Interviewer: The target is a flagellar protein, with this sequence: MARKFMNAQPQVKCEYMTPMEVVMSYQALLEHSNQMLANVRNEDWDALIETEVNYVREVERLSQHEPHVQLDDDQQLQKLQLLHKIMDQDREIRERLIARRAKLEETLLSMQKKQKLEHSYRN

The starting nanobody, numbered sequentially along its chain, is: EVQLVESGGGLVQTGDSLRLSCAASGSKEPIPIMAWFRQAPGKQRELVARVSKSGSTYYADFAKVRFTISRDTAKQTVYLQMSSLRPEDTAVYYCAVVTRTGGYWGQGTQVTVSS

The predicted pose of the binder on its target:
């Protein structure tokens, strides 16, 4: 039942979420997190960027709508289980990103050293 | 199978403090998340606070100032320290834990705050 979002642009359909949709949104976050983990394990950095955009968008949607939603007892435990899995994967993703940054820094330093040596030999 | 034993509830006066305890047994691994929920008469059960095995905490807005969650990982026990209690804190307080295989509720302990 859509009403009166005439002033929003670009228009994203703004609905209050049902309890089921909140749980489904946490399931979607886990799915995005699974994909991000696969991307970092495969060193597919372009795919990681695309997946992260979807993840952040879903986090923002939940942050906006979830405070207005009351979950039943079983759904509240479901949410906690999903959060635990997401948090575990976030830790590994962060660890692998830190390792990637360190490897890139090492490569750049090596390339700079080689470039300086080649320049010195021209004379 | 995880079993939860809650204790520490009771009848207290406005302004009092109370400490709830929940001991978990039957888990071979440190429990990833331990939490307290509450259910006031005529309302749905709501999160009060949760704590991870690493010590990371989260509090509902109403609990941020007056309540403190903590855990003893060796004993697999979670605590809720409640201060400056008010009649609106009257509820059944439930321990909850999340393991790798599932989530579990305690039986609940009644907290009644008289004016």
């Amino acid at each position: 039942m859509a009403r009166k979002f005439m002033n929003a642009q670009p228009q994203v359909k703004c609905e209050y979420m049902t309890p089921m949709e909140v749980v489904m949104s946490y399931q979607a976050l886990l799915e995005h997190s699974n994909q991000m983990l696969a991307n970092v394990r495969n060193e597919d950095w372009d795919a990681l960027i695309e997946t992260e955009v979807n993840y952040v968008r879903e986090v923002e949607r939940l942050s906006q709508h979830e405070p207005h939603v009351q979950l039943d007892d079983d759904q509240q435990l479901q949410k906690l289980q999903l959060l635990h899995k997401i948090m575990d994967q976030d830790r590994e993703i962060r660890e692998r990103l830190i390792a990637r940054r360190a490897k890139l820094e090492e490569t750049l330093l090596s390339m700079q050293k080689k470039q300086k040596l080649e320049h010195s030999y021209r004379n | 199978e995880v079993q939860l034993v809650e204790s520490g509830g009771g009848l207290v006066q406005t302004g009092d403090s109370l400490r709830l305890s929940c001991a978990a047994s039957g888990s071979k691994e440190p429990i990833p998340i331990m939490a307290w929920f509450r259910q006031a008469p005529g309302k749905q059960r709501e999160l009060v606070a949760r704590v991870s095995k690493s010590g990371s905490t989260y509090y509902a807005d109403f609990a941020k100032v007056r309540f403190t969650i903590s855990r003893d990982t060796a004993k697999q026990t979670v605590y809720l320290q409640m201060s400056s209690l008010r009649p609106e804190d009257t509820a059944v307080y439930y321990c909850a834990v999340v393991t790798r295989t599932g989530g579990y509720w305690g039986q609940g302990t009644q907290v009644t705050v008289s004016s």

Designer: All structures and outcomes here come from a model's predictions of the interface, and none has been confirmed by experiment.

Interviewer: What does P32L+G103F do, in the binder's CDR1 and CDR3 loops?

Designer: The model rates this mutant less likely to bind than the start. Both mutations add hydrophobic bulk, but neither design is placed reliably on the target, so there are no contacts to explain the drop.

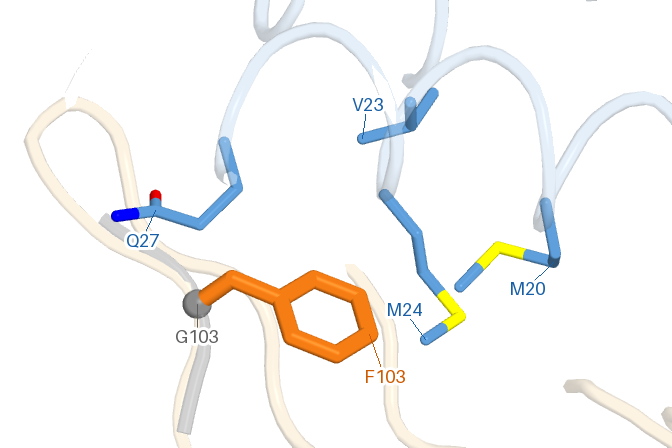
G103F near target M20, V23, M24 and Q27, with the old binder laid onto the new pose, the old side chain gray, the new one orange and target residues blue. In every panel, a dashed line is a polar contact in that particular model; only those that persist from model to model count as bonds in the text.

Interviewer: What about R100N, in CDR3?

Designer: Binding is predicted to be less likely than for the start. A long, positive side chain becomes short and neutral, but with no settled binding position I cannot identify a lost partner.

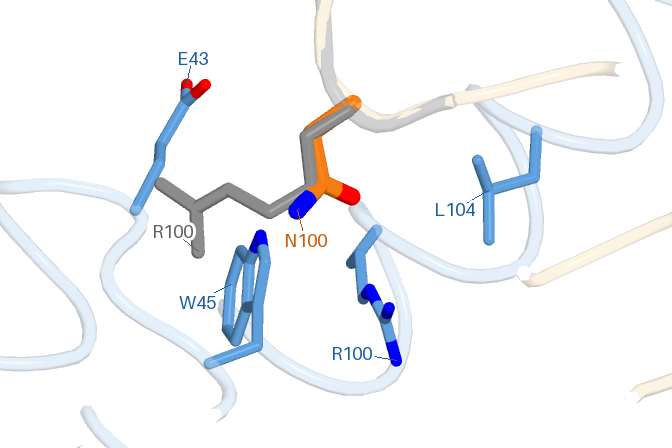
Binder R100N near the target's E43, W45, R100 and L104, with the old binder laid onto the new pose.

Interviewer: And I33K, in CDR1?

Designer: It is also less likely to bind, by the model. Lysine puts a charge where there was a hydrophobic side chain, and where the nanobody sits remains uncertain.

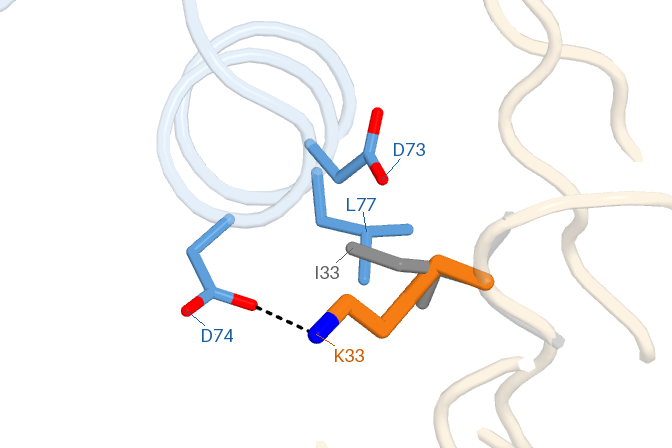
I33K near target D73, D74 and L77, with the old binder overlaid on the new pose.

Interviewer: How does Y104H fare, at the end of CDR3?

Designer: Its predicted chance of binding falls below the start's. Histidine offers a smaller, more polar ring than tyrosine, but no dependable contacts show why that matters.

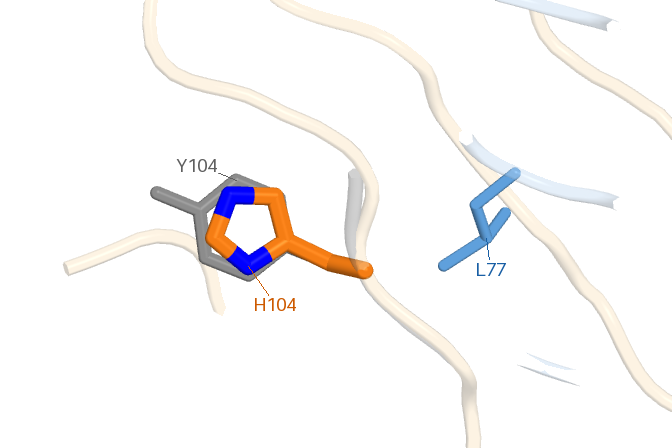
Y104H near target L77, with the old binder laid onto the new pose.

Interviewer: What happens with V98K+Y104F, both in CDR3?

Designer: The model finds the pair less likely to bind. One mutation adds a charge and the other removes a hydroxyl. Their effects cannot be separated, and the arrangement of the complex is still unresolved.

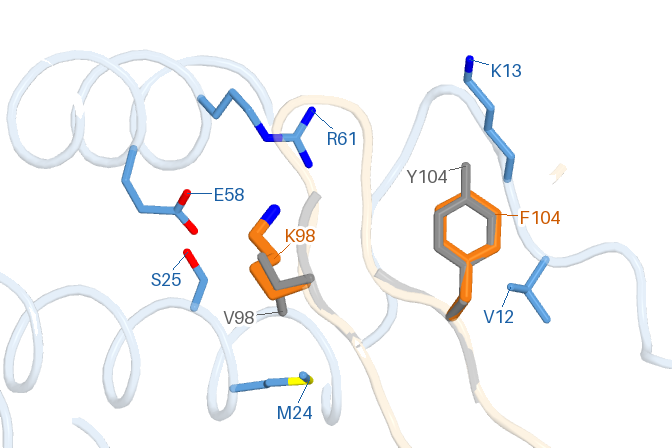
V98K+Y104F near target V12, K13, M24, S25, E58 and R61, with the old binder overlaid on the new pose.

Interviewer: And T99A, in the same loop?

Designer: That lowers the modelled likelihood of binding. Alanine removes threonine's hydroxyl and branching, which could alter the loop's shape, though there is no trustworthy interface to check that against.

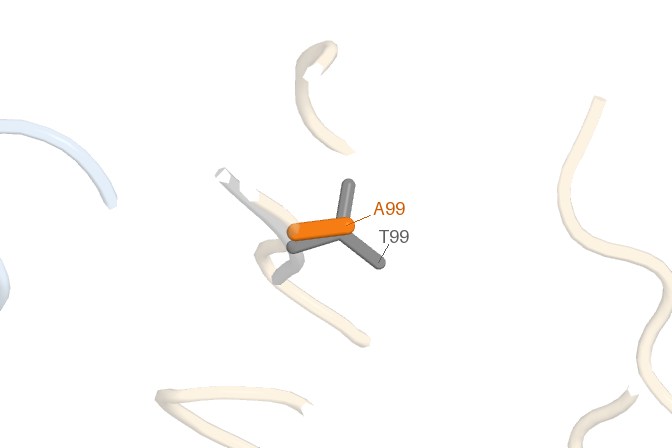
T99A, with no target residue close enough to draw.

Interviewer: What does S56T+R100S do?

Designer: This mutant is predicted to be less likely to bind, so the start remains the best design so far. CDR2 gains a methyl group and CDR3 loses a positive charge. With the placement uncertain, I cannot blame either alone.

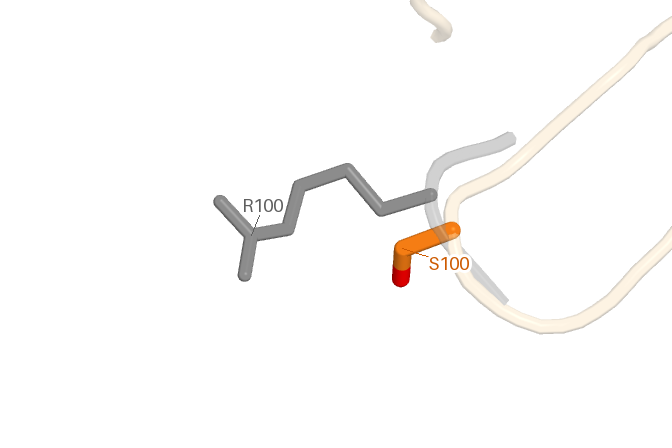
R100S, with no target residue near enough to show.

Interviewer: How about G103W?

Designer: By the model, binding becomes less likely. As in the mutant containing G103F, a large aromatic ring replaces a flexible CDR3 glycine without giving the nanobody a definite site.

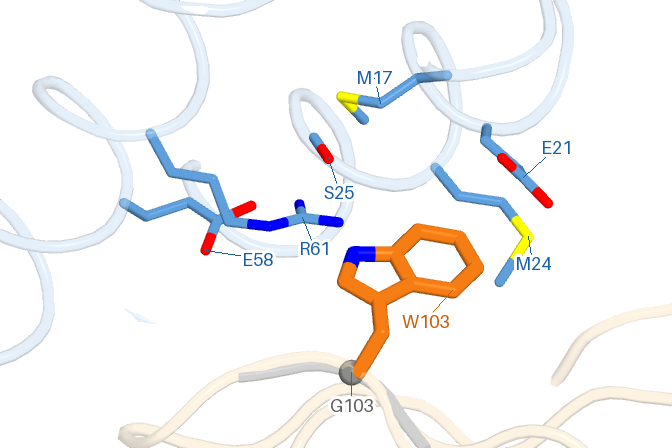
G103W near target M17, E21, M24, S25, E58 and R61, with the old binder laid onto the new pose.

Interviewer: And G102D, at the neighboring glycine?

Designer: The model rates it more likely to bind, and it becomes the best design so far. The nanobody now has a defined position against a target helix, with binder D102 just grazing target Q81. So light a contact hardly explains the gain. Aspartate may instead restrict CDR3 to a shape that suits the helix.

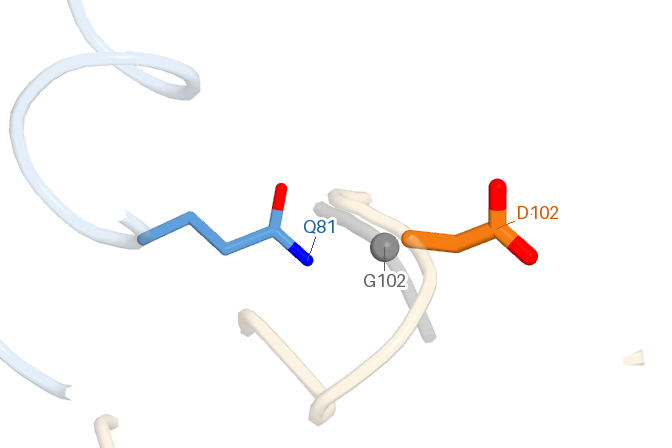
G102D beside target Q81.

Interviewer: With D102 carried forward, what does P32N+R50L do?

Designer: It makes predicted binding less likely than with G102D alone. Binder P32 rested against target H84, while R50, in CDR2, brushed target L80 and L83. Leucine might seem suited to those hydrophobic neighbors, but the double mutant has no reliable placement, and either mutation could be responsible.

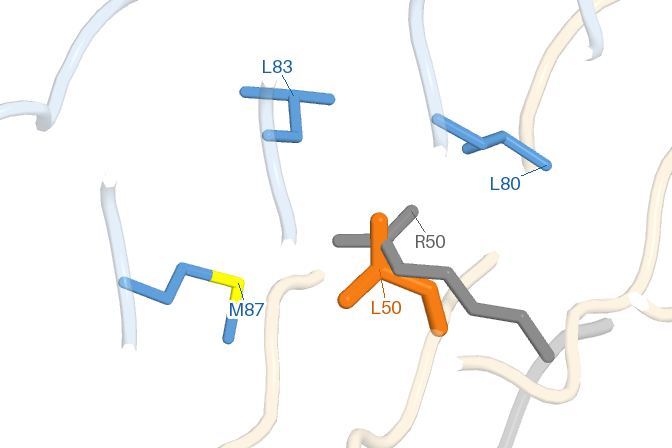
R50L with target L80, L83 and M87.

Interviewer: What about R100L?

Designer: That mutant is far less likely to bind, according to the model. Binder R100 made a salt bridge with target D88 and a backbone hydrogen bond to target Q81. With leucine, the docking becomes uncertain. Losing the charge pair is a plausible cause, although asparagine and serine appeared in poorer mutants before any such pair was evident.

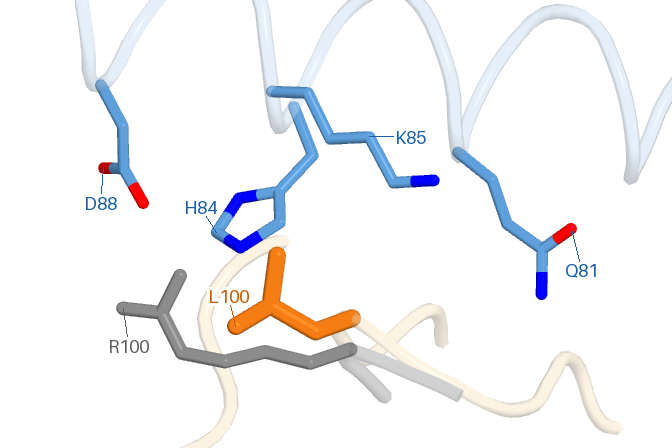
R100L with target Q81, H84, K85 and D88.

Interviewer: And T99V?

Designer: The computed likelihood of binding drops sharply. Binder T99 made a backbone hydrogen bond to target Q81, and the mutant no longer settles on the target. Valine is similar in size and could make the same backbone bond, so the contacts do not explain this. Since alanine also did worse, the threonine hydroxyl may help organize the loop.

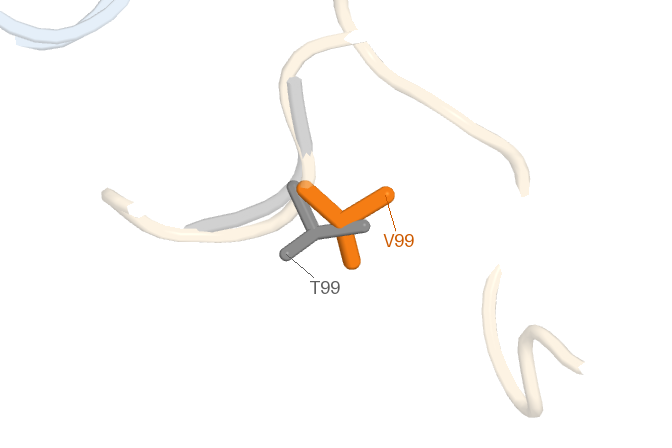
T99V laid onto the earlier design's pose, with no target residue close enough to draw.

Interviewer: What comes of P32L+K53D, in CDR1 and CDR2?

Designer: It is far more likely to bind, by the model, and both mutations join D102 in the best design so far. Binder L32 lies against target H84, as proline did. K53 had no consistent target partner, whereas D53 hydrogen bonds to that histidine, a natural pairing for a carboxylate. Binder D102 also gains a backbone hydrogen bond to target Q81. The new bonds may explain the gain, but this mutant isolates neither mutation.

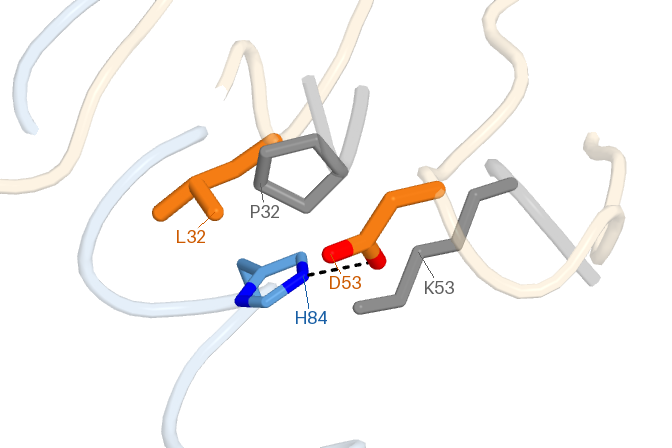
P32L+K53D with target H84.

Interviewer: From there, what does L32I do?

Designer: Binding is less likely in the prediction, so leucine stays. Both isomers sit against target H84. Elsewhere, binder F37 and R50 gain packing with target L77 and L80, respectively, but D102 loses its backbone bond to target Q81, and binder R100 comes near the similarly charged target K85. Branching closer to the backbone may shift the fit, at a cost that outweighs the added packing.

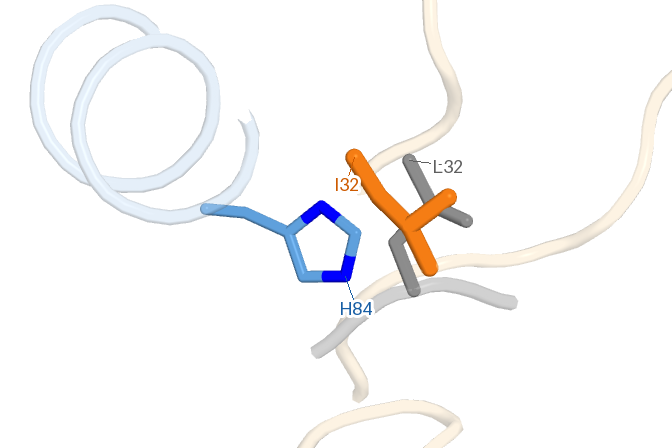
L32I beside target H84.

Interviewer: And D53L?

Designer: The model makes this one much less likely to bind. Leucine's side chain cannot supply aspartate's hydrogen bond to target H84, and the nanobody loses its well-defined position. That suggests this CDR2 site needs a hydrogen bond acceptor, which the original lysine did not offer either.

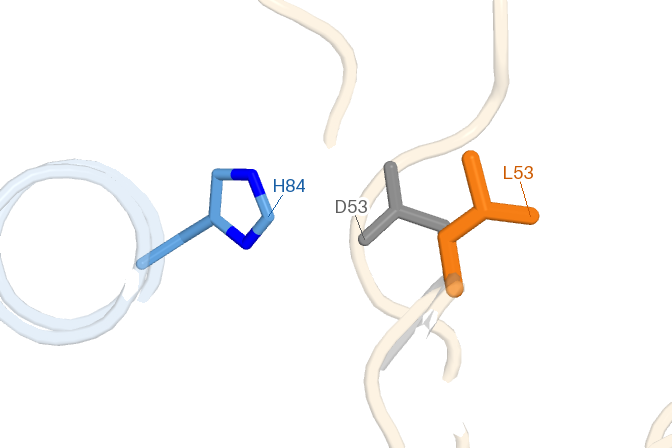
D53L beside target H84.

Interviewer: How does L32G fare?

Designer: Its predicted chance of binding rises, making it the best design so far. Glycine only skims target H84, where leucine pressed against it. Binder T101 gains a backbone hydrogen bond to target Q81, while framework R45 loses one to target Q76. I infer that backbone freedom at binder position 32 matters more than the packing that proline, leucine or isoleucine provides.

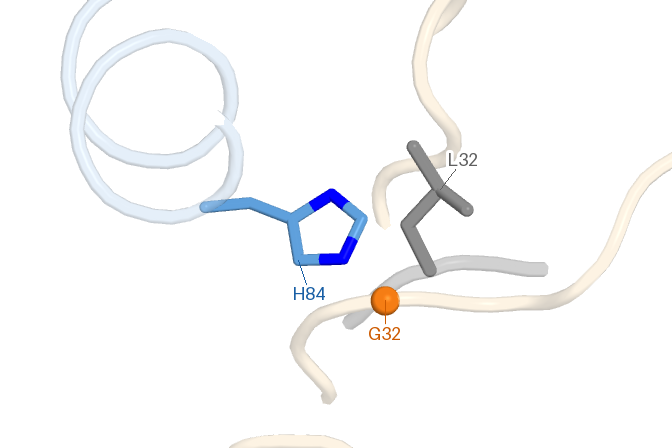
L32G beside target H84.

Interviewer: Keeping G32, what about A35V, in CDR1?

Designer: It comes out less likely to bind in the model, and alanine stays. Binder A35 scarcely reached target L80, and valine fits against it. Binder F37 and R50 also gain packing with target L77 and L80, and R45 recovers its backbone bond to target Q76. These gains do not explain the decline, and they show that more contact need not improve a prediction.

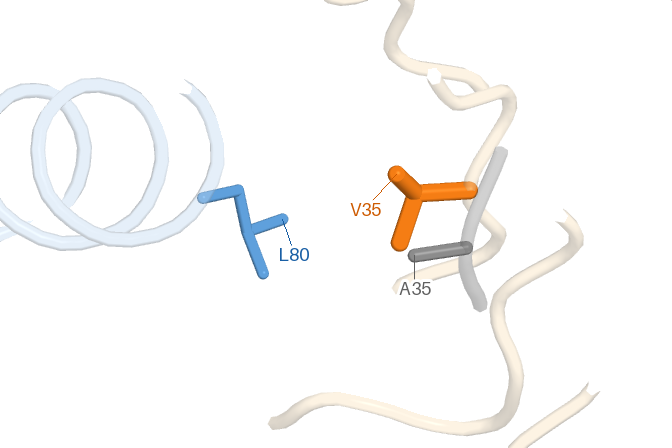
A35V beside target L80.

Interviewer: What does G103R do?

Designer: The model judges it more likely to bind, so it becomes the best design so far. Glycine made only glancing contact with target L77. Arginine forms a salt bridge with target D74, lies along L77 and Q78, and hydrogen bonds to Q81. Its flexible stem and charged tip seem to suit this mixed surface, whereas the aromatic rings, tried in a different background, offered no charge.

Elsewhere, binder F37 gains packing with target L77 and binder D53 with target H84. Binder R45 regains its backbone bond to target Q76, while T101 loses its own to target Q81.

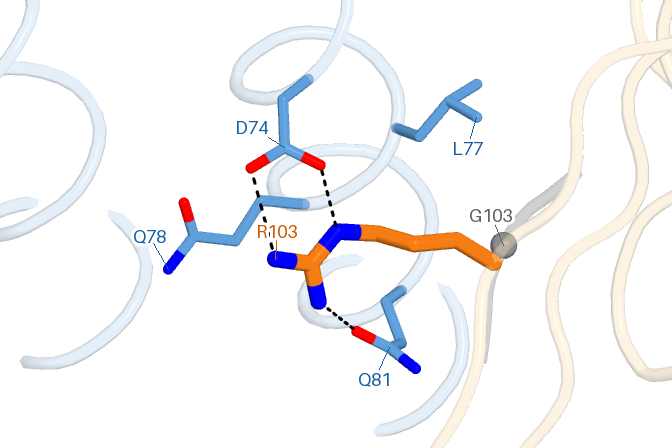
G103R with target D74, L77, Q78 and Q81.

Interviewer: And R103D?

Designer: Predicted binding becomes far less likely, so arginine is kept. The mutant has no dependable position on the target. Aspartate is probably too short to reproduce arginine's contacts with target L77, Q78 and Q81, and its negative charge would be expected to repel target D74.

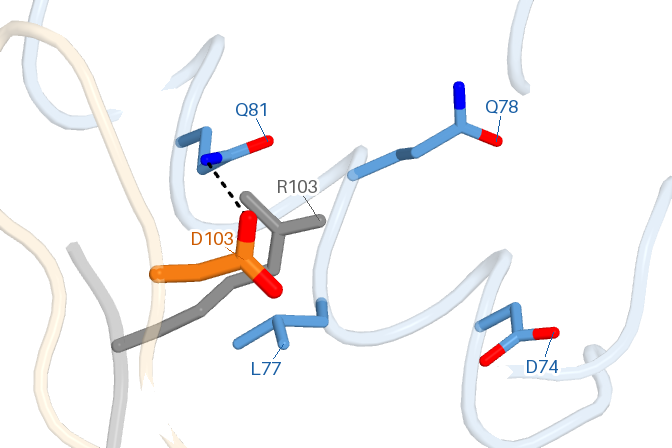
R103D with target D74, L77, Q78 and Q81.

Interviewer: Which design is best overall?

Designer: The one carrying P32G+K53D+G102D+G103R. By the model, it is far more likely to bind than the start, and its interface is predicted with confidence. Its sequence is: EVQLVESGGGLVQTGDSLRLSCAASGSKEPIGIMAWFRQAPGKQRELVARVSDSGSTYYADFAKVRFTISRDTAKQTVYLQMSSLRPEDTAVYYCAVVTRTDRYWGQGTQVTVSS

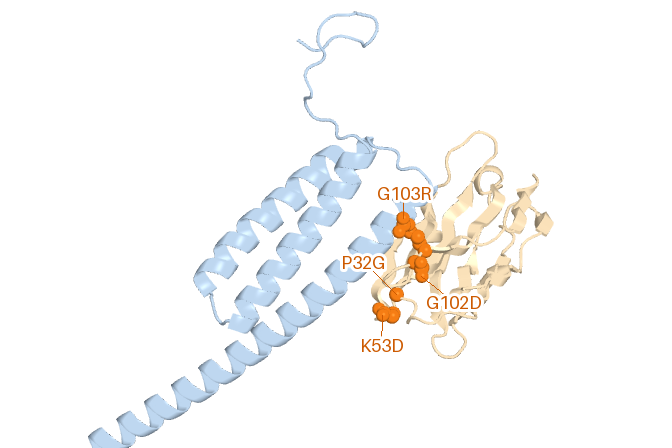
The whole final complex, with the target pale blue, the binder pale orange and side chains that differ from the start as orange spheres.

Interviewer: What does this target want from a binder?

Designer: The predictions favor covering the target's helical face from D73 to D88, with hydrophobic side chains at the center and matched polar groups around them. Binder I33, F37, A96, V98 and W105 together cover target L77 and L80. At one end, framework Q44 meets the target's loop residue Q70, and R45 forms a salt bridge with target D73.

Target Q81 is a hub, taking backbone hydrogen bonds from binder T99, R100 and D102. The model prefers threonine, arginine and aspartate there, perhaps partly for the loop shape they support. In the final complex, binder R100 also makes a backbone bond to target K85, but its earlier salt bridge with D88 is absent.

At binder position 103, the predictions favor a long, positive side chain that reaches target D74. At 53 they favor a short hydrogen bond acceptor for target H84, even with the like charge of target D88 nearby. Small residues do best at 32 and 35. They disfavor an acidic or aromatic residue at 103, leucine at 53 or 100, losing the hydroxyl at 99, and bulk at 32 or 35, even where it adds packing.